Side-chain replacements in a minibinder against a DUF2808 protein

The target is a DUF2808 domain-containing protein from Cyanophyceae.

Target sequence: MTSDDFQSNPQSRISSSSAGLASASLSSVRRKSALPLVRRAVRSSSDDTFATARSLGTYTGGRLNLRRRDSLSGQDRIDIFSLIVPNGVTLPAAAFRFSIQKGRVRYTLLGSVPSFGIPPQANFTQVLKGQGQINTNSVANTFGAPVVVYFQFERLGKKPTRYNFRVTSG

Starting binder: MKITKKEKTKEFKVDDDTIIRINETEYTYKDDDGDEVTQSNYEVAKEKNGELILKGTFPFFGPQKILN

Predicted complex (target, then binder):
Amino acid sequence: MTSDDFQSNPQSRISSSSAGLASASLSSVRRKSALPLVRRAVRSSSDDTFATARSLGTYTGGRLNLRRRDSLSGQDRIDIFSLIVPNGVTLPAAAFRFSIQKGRVRYTLLGSVPSFGIPPQANFTQVLKGQGQINTNSVANTFGAPVVVYFQFERLGKKPTRYNFRVTSG
Amino acid sequence: MKITKKEKTKEFKVDDDTIIRINETEYTYKDDDGDEVTQSNYEVAKEKNGELILKGTFPFFGPQKILN
């Protein structure tokens, strides 16, 4: 039984739209009454689904060095970032460093295999506050298809929250 | 530290003759502040016409505390 044989069975199915499109459509319709450009409300909604996650690019090897900062205020309760990891690529051991300026943020790390029809699956969830660091393992993508890694930040409570994170290897 | 373990199984039918089966082992514990932490490992199998085409196990990109 070849348990790590994902590489030999590439998926030709396109599934990039399976999880988030319906939600984004409904959000757009509901917010039309405020402005012709509902992108501010949709921008709040546009990064709170996996289909509208903000891209961190594609990791193809070498030094991992990702950094973002943003805020979760008003109706913007969720930010989602995505990183594409091609088949055969190894994410190195890394340090996830964070700073939460006020309040609490629920951090969820997820993975999906869109060409196999596998929607985002949560791998790790933790409530973050203050400053800290989470060390992560090296992991190889042997699925035989690209994996999309998601970094989800959810504001807990009512206060606006600003956060900064950085993921670095070596 | 007290760790709770839970197993979950999901199946996805990708077409008439292809099924993807996902077995998840979910670990739950509390951090130093008493907040819940969840970490999961996954086993994924792909079958076509009843024949196992692919099977793999790996932790997804996660912390070192409860891993591998």

Every structure and outcome here comes from computation, and none has been measured experimentally.

We begin with p.Ile20Val and p.Thr38Ser. The binder's Ile20, on its second strand, rests against the target's Phe116 and Ile118, while Thr38, on its third, pairs backbones with the target's Thr125. Provided both replacements are present, the binder's hold is predicted to tighten, so they enter the running best. Valine keeps only the Ile118 contact, and serine preserves the pairing. These contacts don't explain the gain.

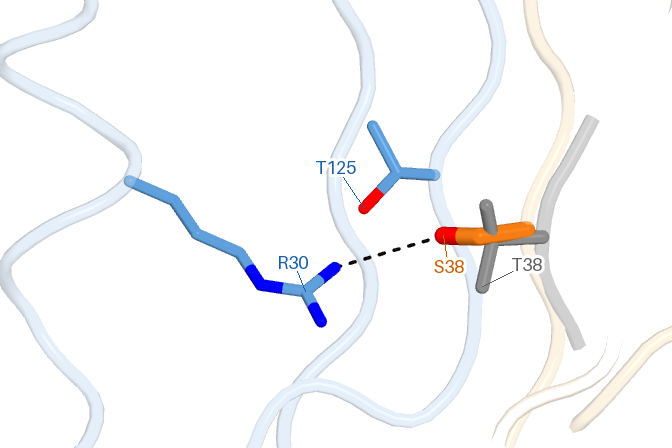
Here is p.Thr38Ser near the target's Arg30 and Thr125, with the old side chain gray, the new one orange and target residues blue. The close-ups each come from a single predicted structure, whose polar contacts are dashed; some don't hold up in repeat predictions, and the text doesn't count them.

Next come p.Thr9Leu and p.Phe60Asn. The binder's Thr9 has no lasting contact, and its loop residue Phe60 lies against the target's Phe143 and Val147. The binder bearing both is predicted to engage the target more tightly than the running best does, and we keep them. Leu9 stays clear of the target. As the binder shifts, Asn60 meets the target's Asn123, to which the binder's Phe61 gains a backbone hydrogen bond, though its Gln64 loses contacts. A small polar residue may seat this loop better.

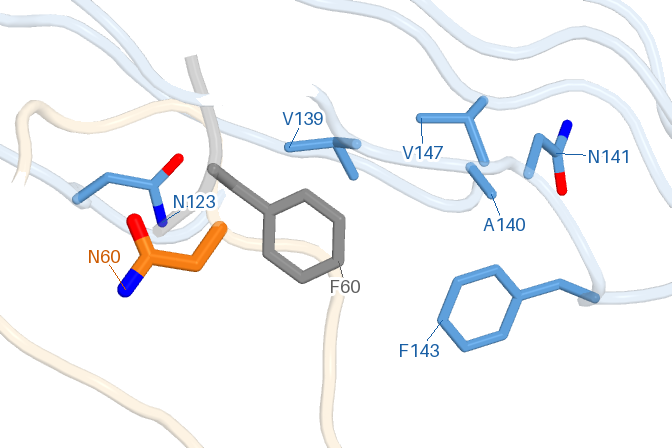
This shows p.Phe60Asn with the target's Asn123, Phe143 and Val147.

Now take p.Lys2Phe, at a binder position off the interface, and p.Asn60Gln, where asparagine touches the target's Asn123. Applied together, they are predicted to be detrimental to binding. Phe2 finds no partner. Gln60 still reaches Asn123, but the binder moves and its Ile22 leaves the target's Gln121. Perhaps the longer amide fits less well.

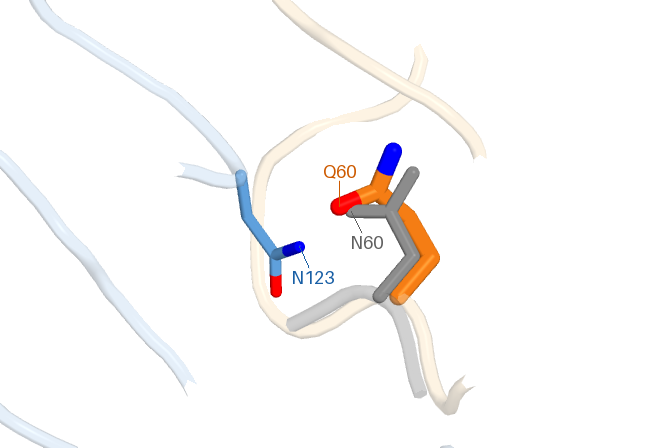
Here p.Asn60Gln appears beside the target's Asn123.

The next changes are p.Val14Thr and p.Tyr42Gln. The binder's Val14 touches the target's Gly117, and Tyr42 lies along the target's Gln121 and Ala122, hydrogen-bonding to the latter's backbone. The predicted hold is neither tighter nor looser, and the running best stays. Thr14 keeps its contact, and Gln42 keeps Gln121 and the hydrogen bond, so the aromatic ring may be dispensable.

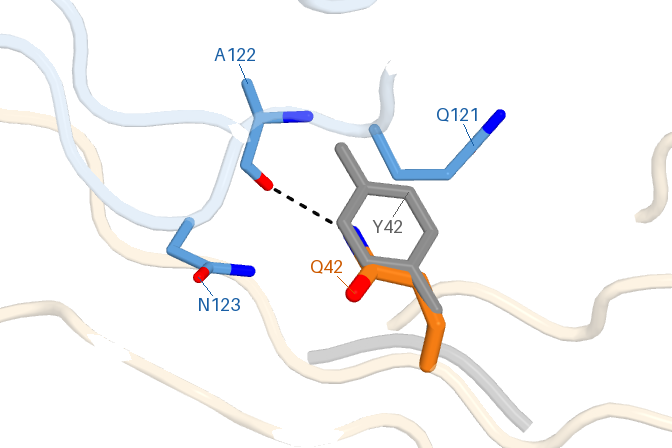
We see p.Tyr42Gln with the target's Gln121, Ala122 and Asn123.

Consider p.Lys30Leu and p.Leu54Ser. The binder's Lys30 makes no regular contact, while Leu54, on the fourth strand, leans on the target's Phe116. With both present, the hold is expected to loosen. Leu30 remains unengaged, Ser54 only grazes the target's Phe116 and Phe143, and the binder's Phe61 loses its hydrogen bond. A small hydroxyl is probably a poor partner for those rings.

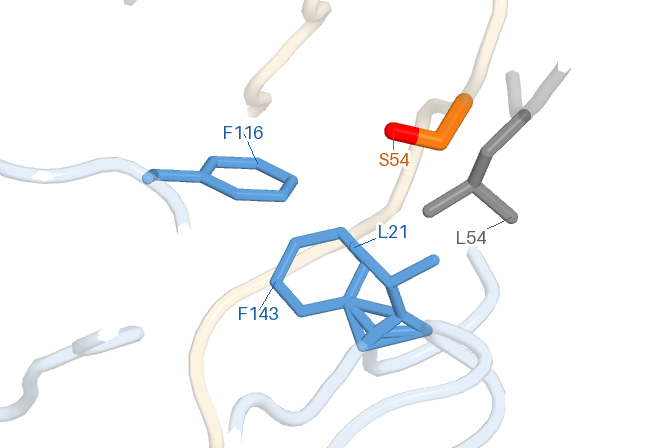
This is p.Leu54Ser near the target's Phe116 and Phe143.

The following trial combines p.Arg21Tyr, at a binder residue with no stable contact, and p.Ser38Thr, where serine pairs with the target's Thr125. This binder is predicted to engage far less tightly than the running best. No reliable placement emerges. Since the starting binder accommodates Thr38, suspicion falls on Tyr21 or the combination.

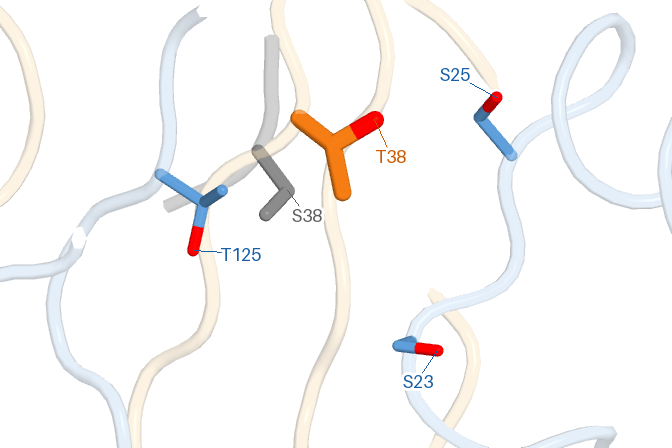
Here p.Ser38Thr is overlaid on the earlier pose, near the target's Ser23, Ser25 and Thr125.

We turn to p.Lys6Tyr and p.Glu26Trp, on the binder's first and second strands, where neither old residue holds the target. The pair is predicted to be highly detrimental. Tyr6 stays free, but Trp26 presses against the target's Ala122 and Asn123. The binder's Asn60 and Phe61 both lose Asn123, suggesting that the bulky ring displaces the loop despite adding contacts of its own.

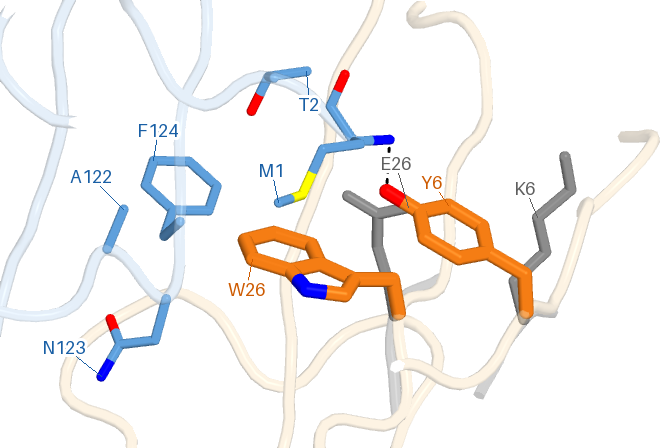
This shows p.Glu26Trp and p.Lys6Tyr, with the old binder overlaid on the new pose, and the target's Ala122, Asn123 and Phe124.

Another trial joins p.Lys6Tyr, off the interface, with p.Leu54Pro, where the binder's leucine touches the target's Phe116. The predicted effect is a far looser hold. Neither new residue engages, and the binder's Pro59 and Asn60 lose contacts. Proline lacks a backbone NH and may distort the strand, although Tyr6 has now accompanied two large losses.

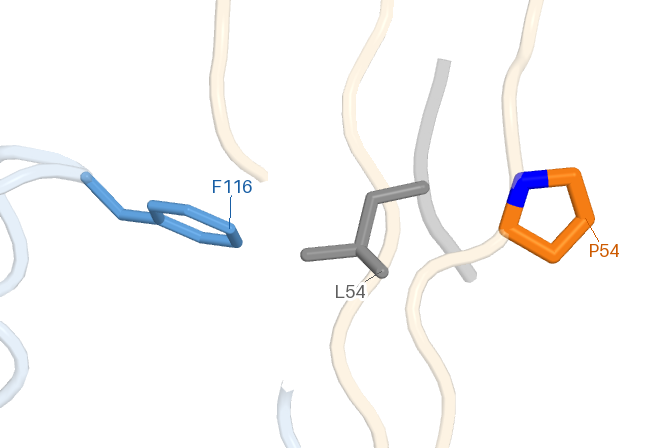
We see p.Leu54Pro beside the target's Phe116.

Now we make p.Val14Ile, p.Gly62Ala and p.Pro63Phe. The binder's Val14 touches the target's Gly117, Gly62 pairs backbones with the target's Asn137, and Pro63 nestles against the target's Phe124 and Ile134. With these in place, the hold is predicted to loosen. Ile14 keeps its contact, Ala62 trades the hydrogen bond for contact with Phe124, and Phe63 merely brushes the target's residues 135 to 137. Flexible glycine beside rigid proline probably gives the loop a shape the replacements cannot match.

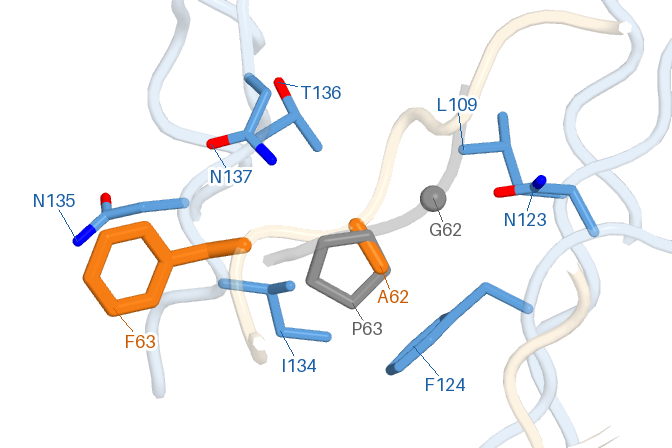
Here are p.Gly62Ala and p.Pro63Phe with the target's Phe124, Ile134 and Asn137.

Next are p.Val37Ile, p.Lys46Arg and p.Pro63Gln. The binder's Val37 contacts the target's Phe124 and Gln126, Lys46 hydrogen-bonds to the backbone of the target's Ser115, and Pro63 sits against the target's Phe124 and Ile134. The variant is predicted to engage far less tightly than the running best. Ile37 keeps its partners, Arg46 moves to the target's Phe116, and Gln63 swaps its nonpolar contacts for a backbone hydrogen bond to the target's Asn137. Losing proline's fit is again a plausible cause.

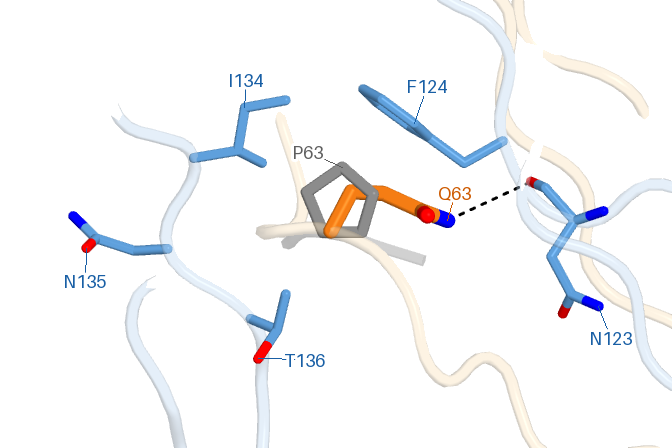
This is p.Pro63Gln near the target's Phe124, Ile134 and Asn135.

Take p.Asp33Glu and p.Phe61Gly. The binder's Asp33 forms a salt bridge with the target's Lys129, and Phe61 sits among the target's Leu91, Leu109, Gly111, Val139, Val147 and Val149. These replacements are predicted to be highly detrimental. Glu33 keeps the bridge, while Gly61 offers only a backbone hydrogen bond to the target's Thr136. Emptying that hydrophobic pocket is the likely cost.

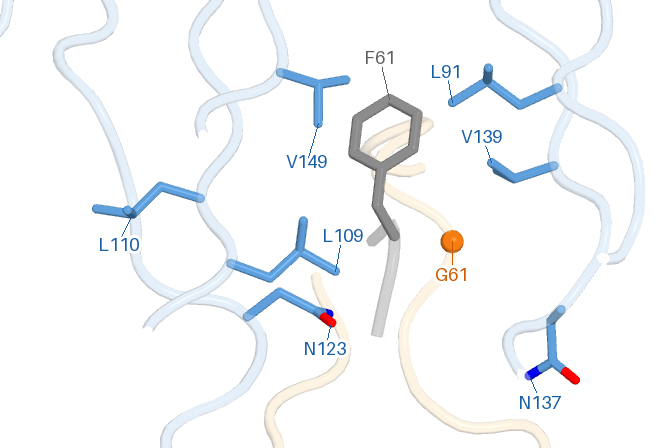
We see p.Phe61Gly with the target's Leu91, Leu109, Val139 and Val149.

Now the changes are p.Lys6Arg and p.Glu24Leu, both at binder strand positions without persistent contacts. The computed hold is far looser. The binder has no dependable placement, so contacts cannot tell us why.

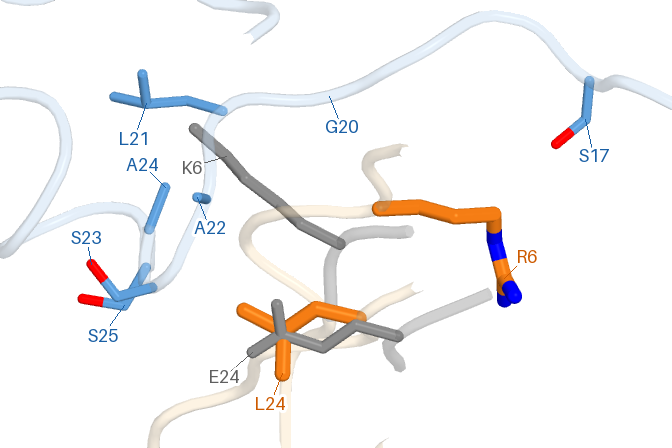
Here p.Lys6Arg and p.Glu24Leu are overlaid on the earlier pose, near the target's Ser17, Leu21 and Ser25.

We move to p.Phe12Ala and p.Glu47Arg. The binder's Phe12 covers the target's Ile118 and Pro119, whereas Glu47 has no partner. Provided both are present, the hold is expected to loosen. Neither new residue engages, and the binder's Val20 also loses Ile118. Alanine is presumably too short to cover this nonpolar loop.

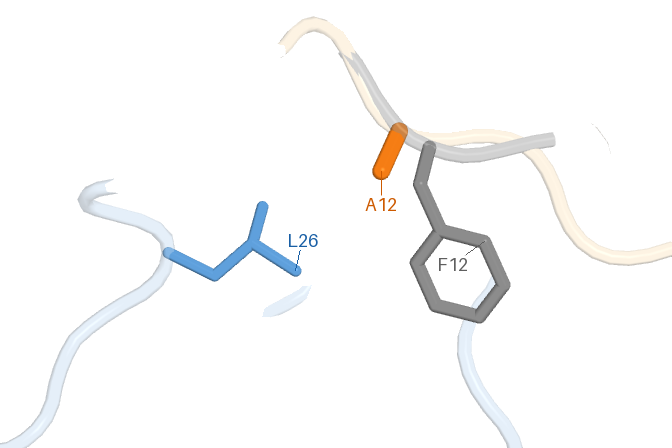
This shows p.Phe12Ala and the target's Leu26, with the old binder overlaid on the new pose.

Then come p.Lys13Glu and p.Phe58Leu. The binder's Lys13 is off the interface, while Phe58, in the loop, touches the target's Gly111, Ser112, Val113, Phe116, Ile118 and Gln121. The binder bearing both is predicted to engage more tightly, and becomes the running best. Glu13 stays free, and Leu58 touches the target's Ile118, Gln121 and Phe143. The binder's Ser40 and Lys46 gain hydrogen bonds to the target's Asn123 and Phe116, respectively. The smaller side chain may let the third strand settle.

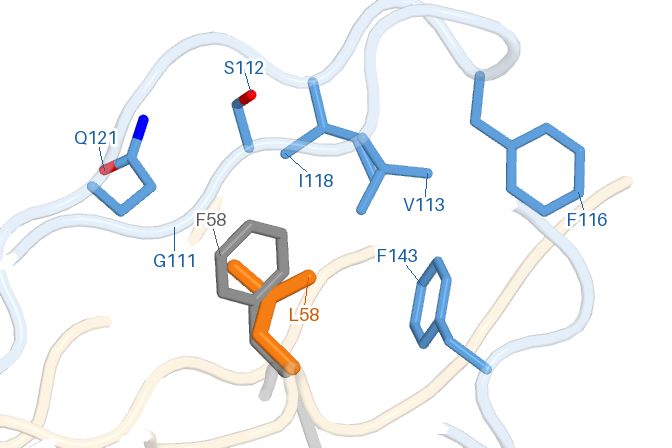
Here is p.Phe58Leu with the target's Val113, Ile118, Gln121 and Phe143.

Now consider p.Val44Ile and p.Leu58Phe. The binder's Val44 and Leu58 both touch the target's Ile118 and Phe143, and Leu58 also reaches the target's Gln121. The pair is predicted to be highly detrimental. Ile44 keeps its partners, while Phe58 leaves Ile118 and Gln121 and reaches the target's residues 111 to 113 and Val147. Enlarging two residues that share partners may crowd the site.

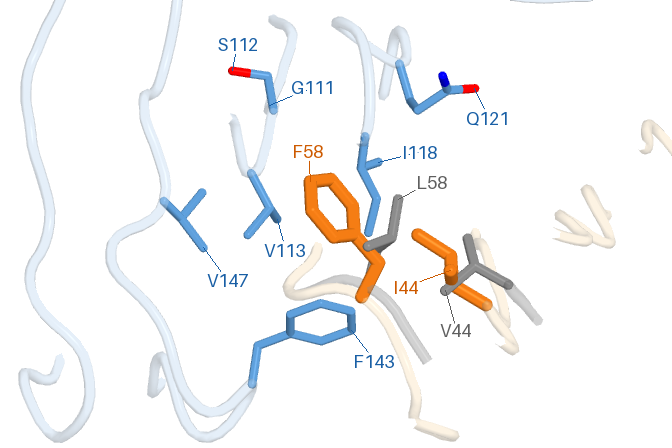
We see p.Leu58Phe and p.Val44Ile with the target's Val113, Ile118 and Phe143.

The next changes are p.Val14Ala, where the binder's valine now lacks a regular contact, and p.Asn60Lys, where its asparagine meets the target's Asn123. The predicted hold is looser. Ala14 stays clear, Lys60 only skims the target's Asn123 and Val139, and the binder's Val37 loses the target's Phe124. Like glutamine, lysine may be too long here.

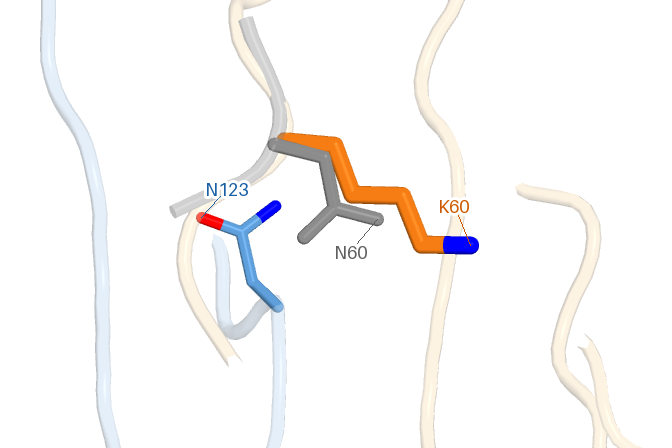
This is p.Asn60Lys beside the target's Asn123.

We come to p.Ile22Leu, p.Leu54Phe and p.Gln64Pro. The binder's Ile22 touches the target's Gln121, Leu54 contacts the target's Phe116 and Phe143, and Gln64 grazes the target's Asn137. With all three present, the hold is predicted to tighten, and we carry them forward. Leu22 adds the target's Ile118, Phe54 meets both aromatic rings, and Pro64 settles against Asn137. Fuller nonpolar coverage and a stiffer loop could both help, but we cannot divide the credit.

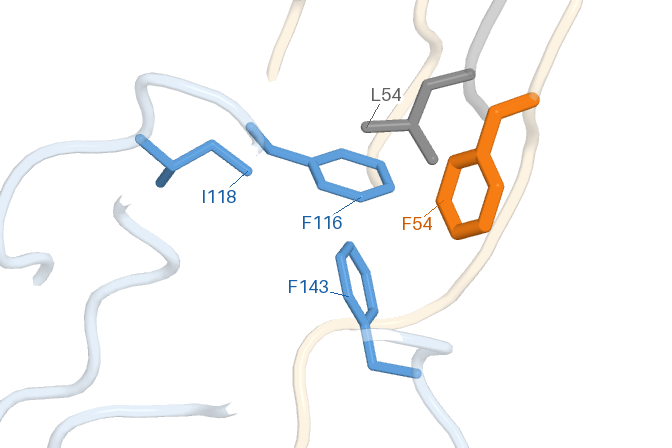
Here is p.Leu54Phe with the target's Phe116, Ile118 and Phe143.

Take now p.Val20Ser and p.Asp31Glu. The binder's Val20 rests against the target's Ile118, and Asp31 brushes the target's Gln126 and Val127. This variant is predicted to engage far less tightly than the running best. It has no reliable placement. Serine may weaken a hydrophobic contact, the binder's own fold, or both.

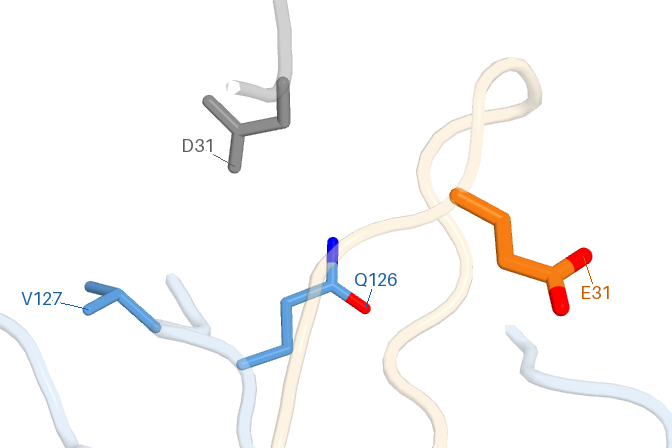
This shows p.Asp31Glu overlaid on the earlier pose, near the target's Gln126 and Val127.

Next we combine p.Val20Ala and p.Ser38Asp. The binder's Val20 touches the target's Ile118, and Ser38 pairs with the target's Thr125. The replacements are predicted to be highly detrimental, and no trustworthy complex emerges. Shrinking position 20 is again suspect, although aspartate, which suits strands poorly, could also disturb the pairing.

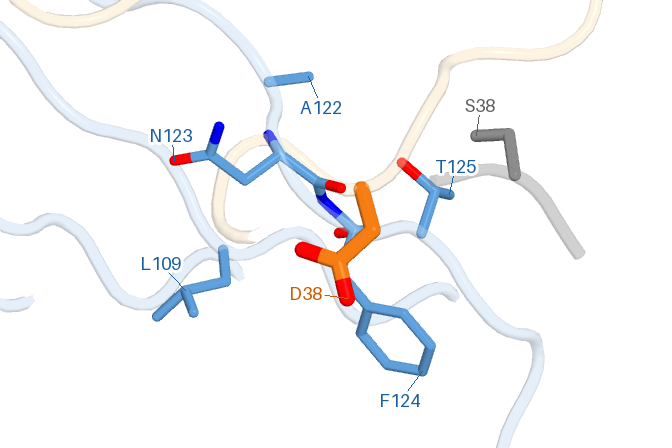
Here p.Ser38Asp is overlaid on the earlier pose, near the target's Asn123, Phe124 and Thr125.

The best design overall carries p.Thr9Leu, p.Lys13Glu, p.Ile20Val, p.Ile22Leu, p.Thr38Ser, p.Leu54Phe, p.Phe58Leu, p.Phe60Asn and p.Gln64Pro. Its interface is modelled with confidence, and it is predicted to bind far better than the starting binder.

Final binder: MKITKKEKLKEFEVDDDTIVRLNETEYTYKDDDGDEVSQSNYEVAKEKNGELIFKGTLPNFGPPKILN

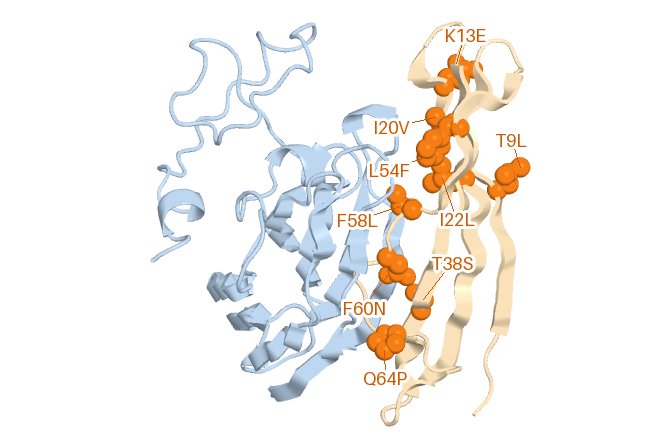
The whole final complex shows the target in pale blue, the binder in pale orange and the changed side chains as orange spheres.

So what does this target want? Remembering that the replacements came in groups, the predictions favor a binder strand whose Ser38 and Ser40 pair backbones with the target's Thr125 and Asn123. Nearby, the binder's Asp33 and Asp35 form salt bridges with the target's Lys129 and Arg104. The target's Phe116, Ile118, Pro119 and Phe143 call for nonpolar cover, supplied by the binder's Phe12, Val20, Leu22, Val44 and Phe54.

In the binder's loop, the predictions favor leucine at 58, a short amide at 60, phenylalanine at 61 to fill the hydrophobic pocket, and glycine at 62 followed by two prolines. They disfavor shrinking binder positions 12, 20, 54 or 61, putting glutamine or lysine at 60, replacing Pro63, and adding bulk at 26 or at 44 and 58 together. Even binder positions without contacts, such as 6, 21 and 24, deserve caution, since their replacements accompany large predicted losses.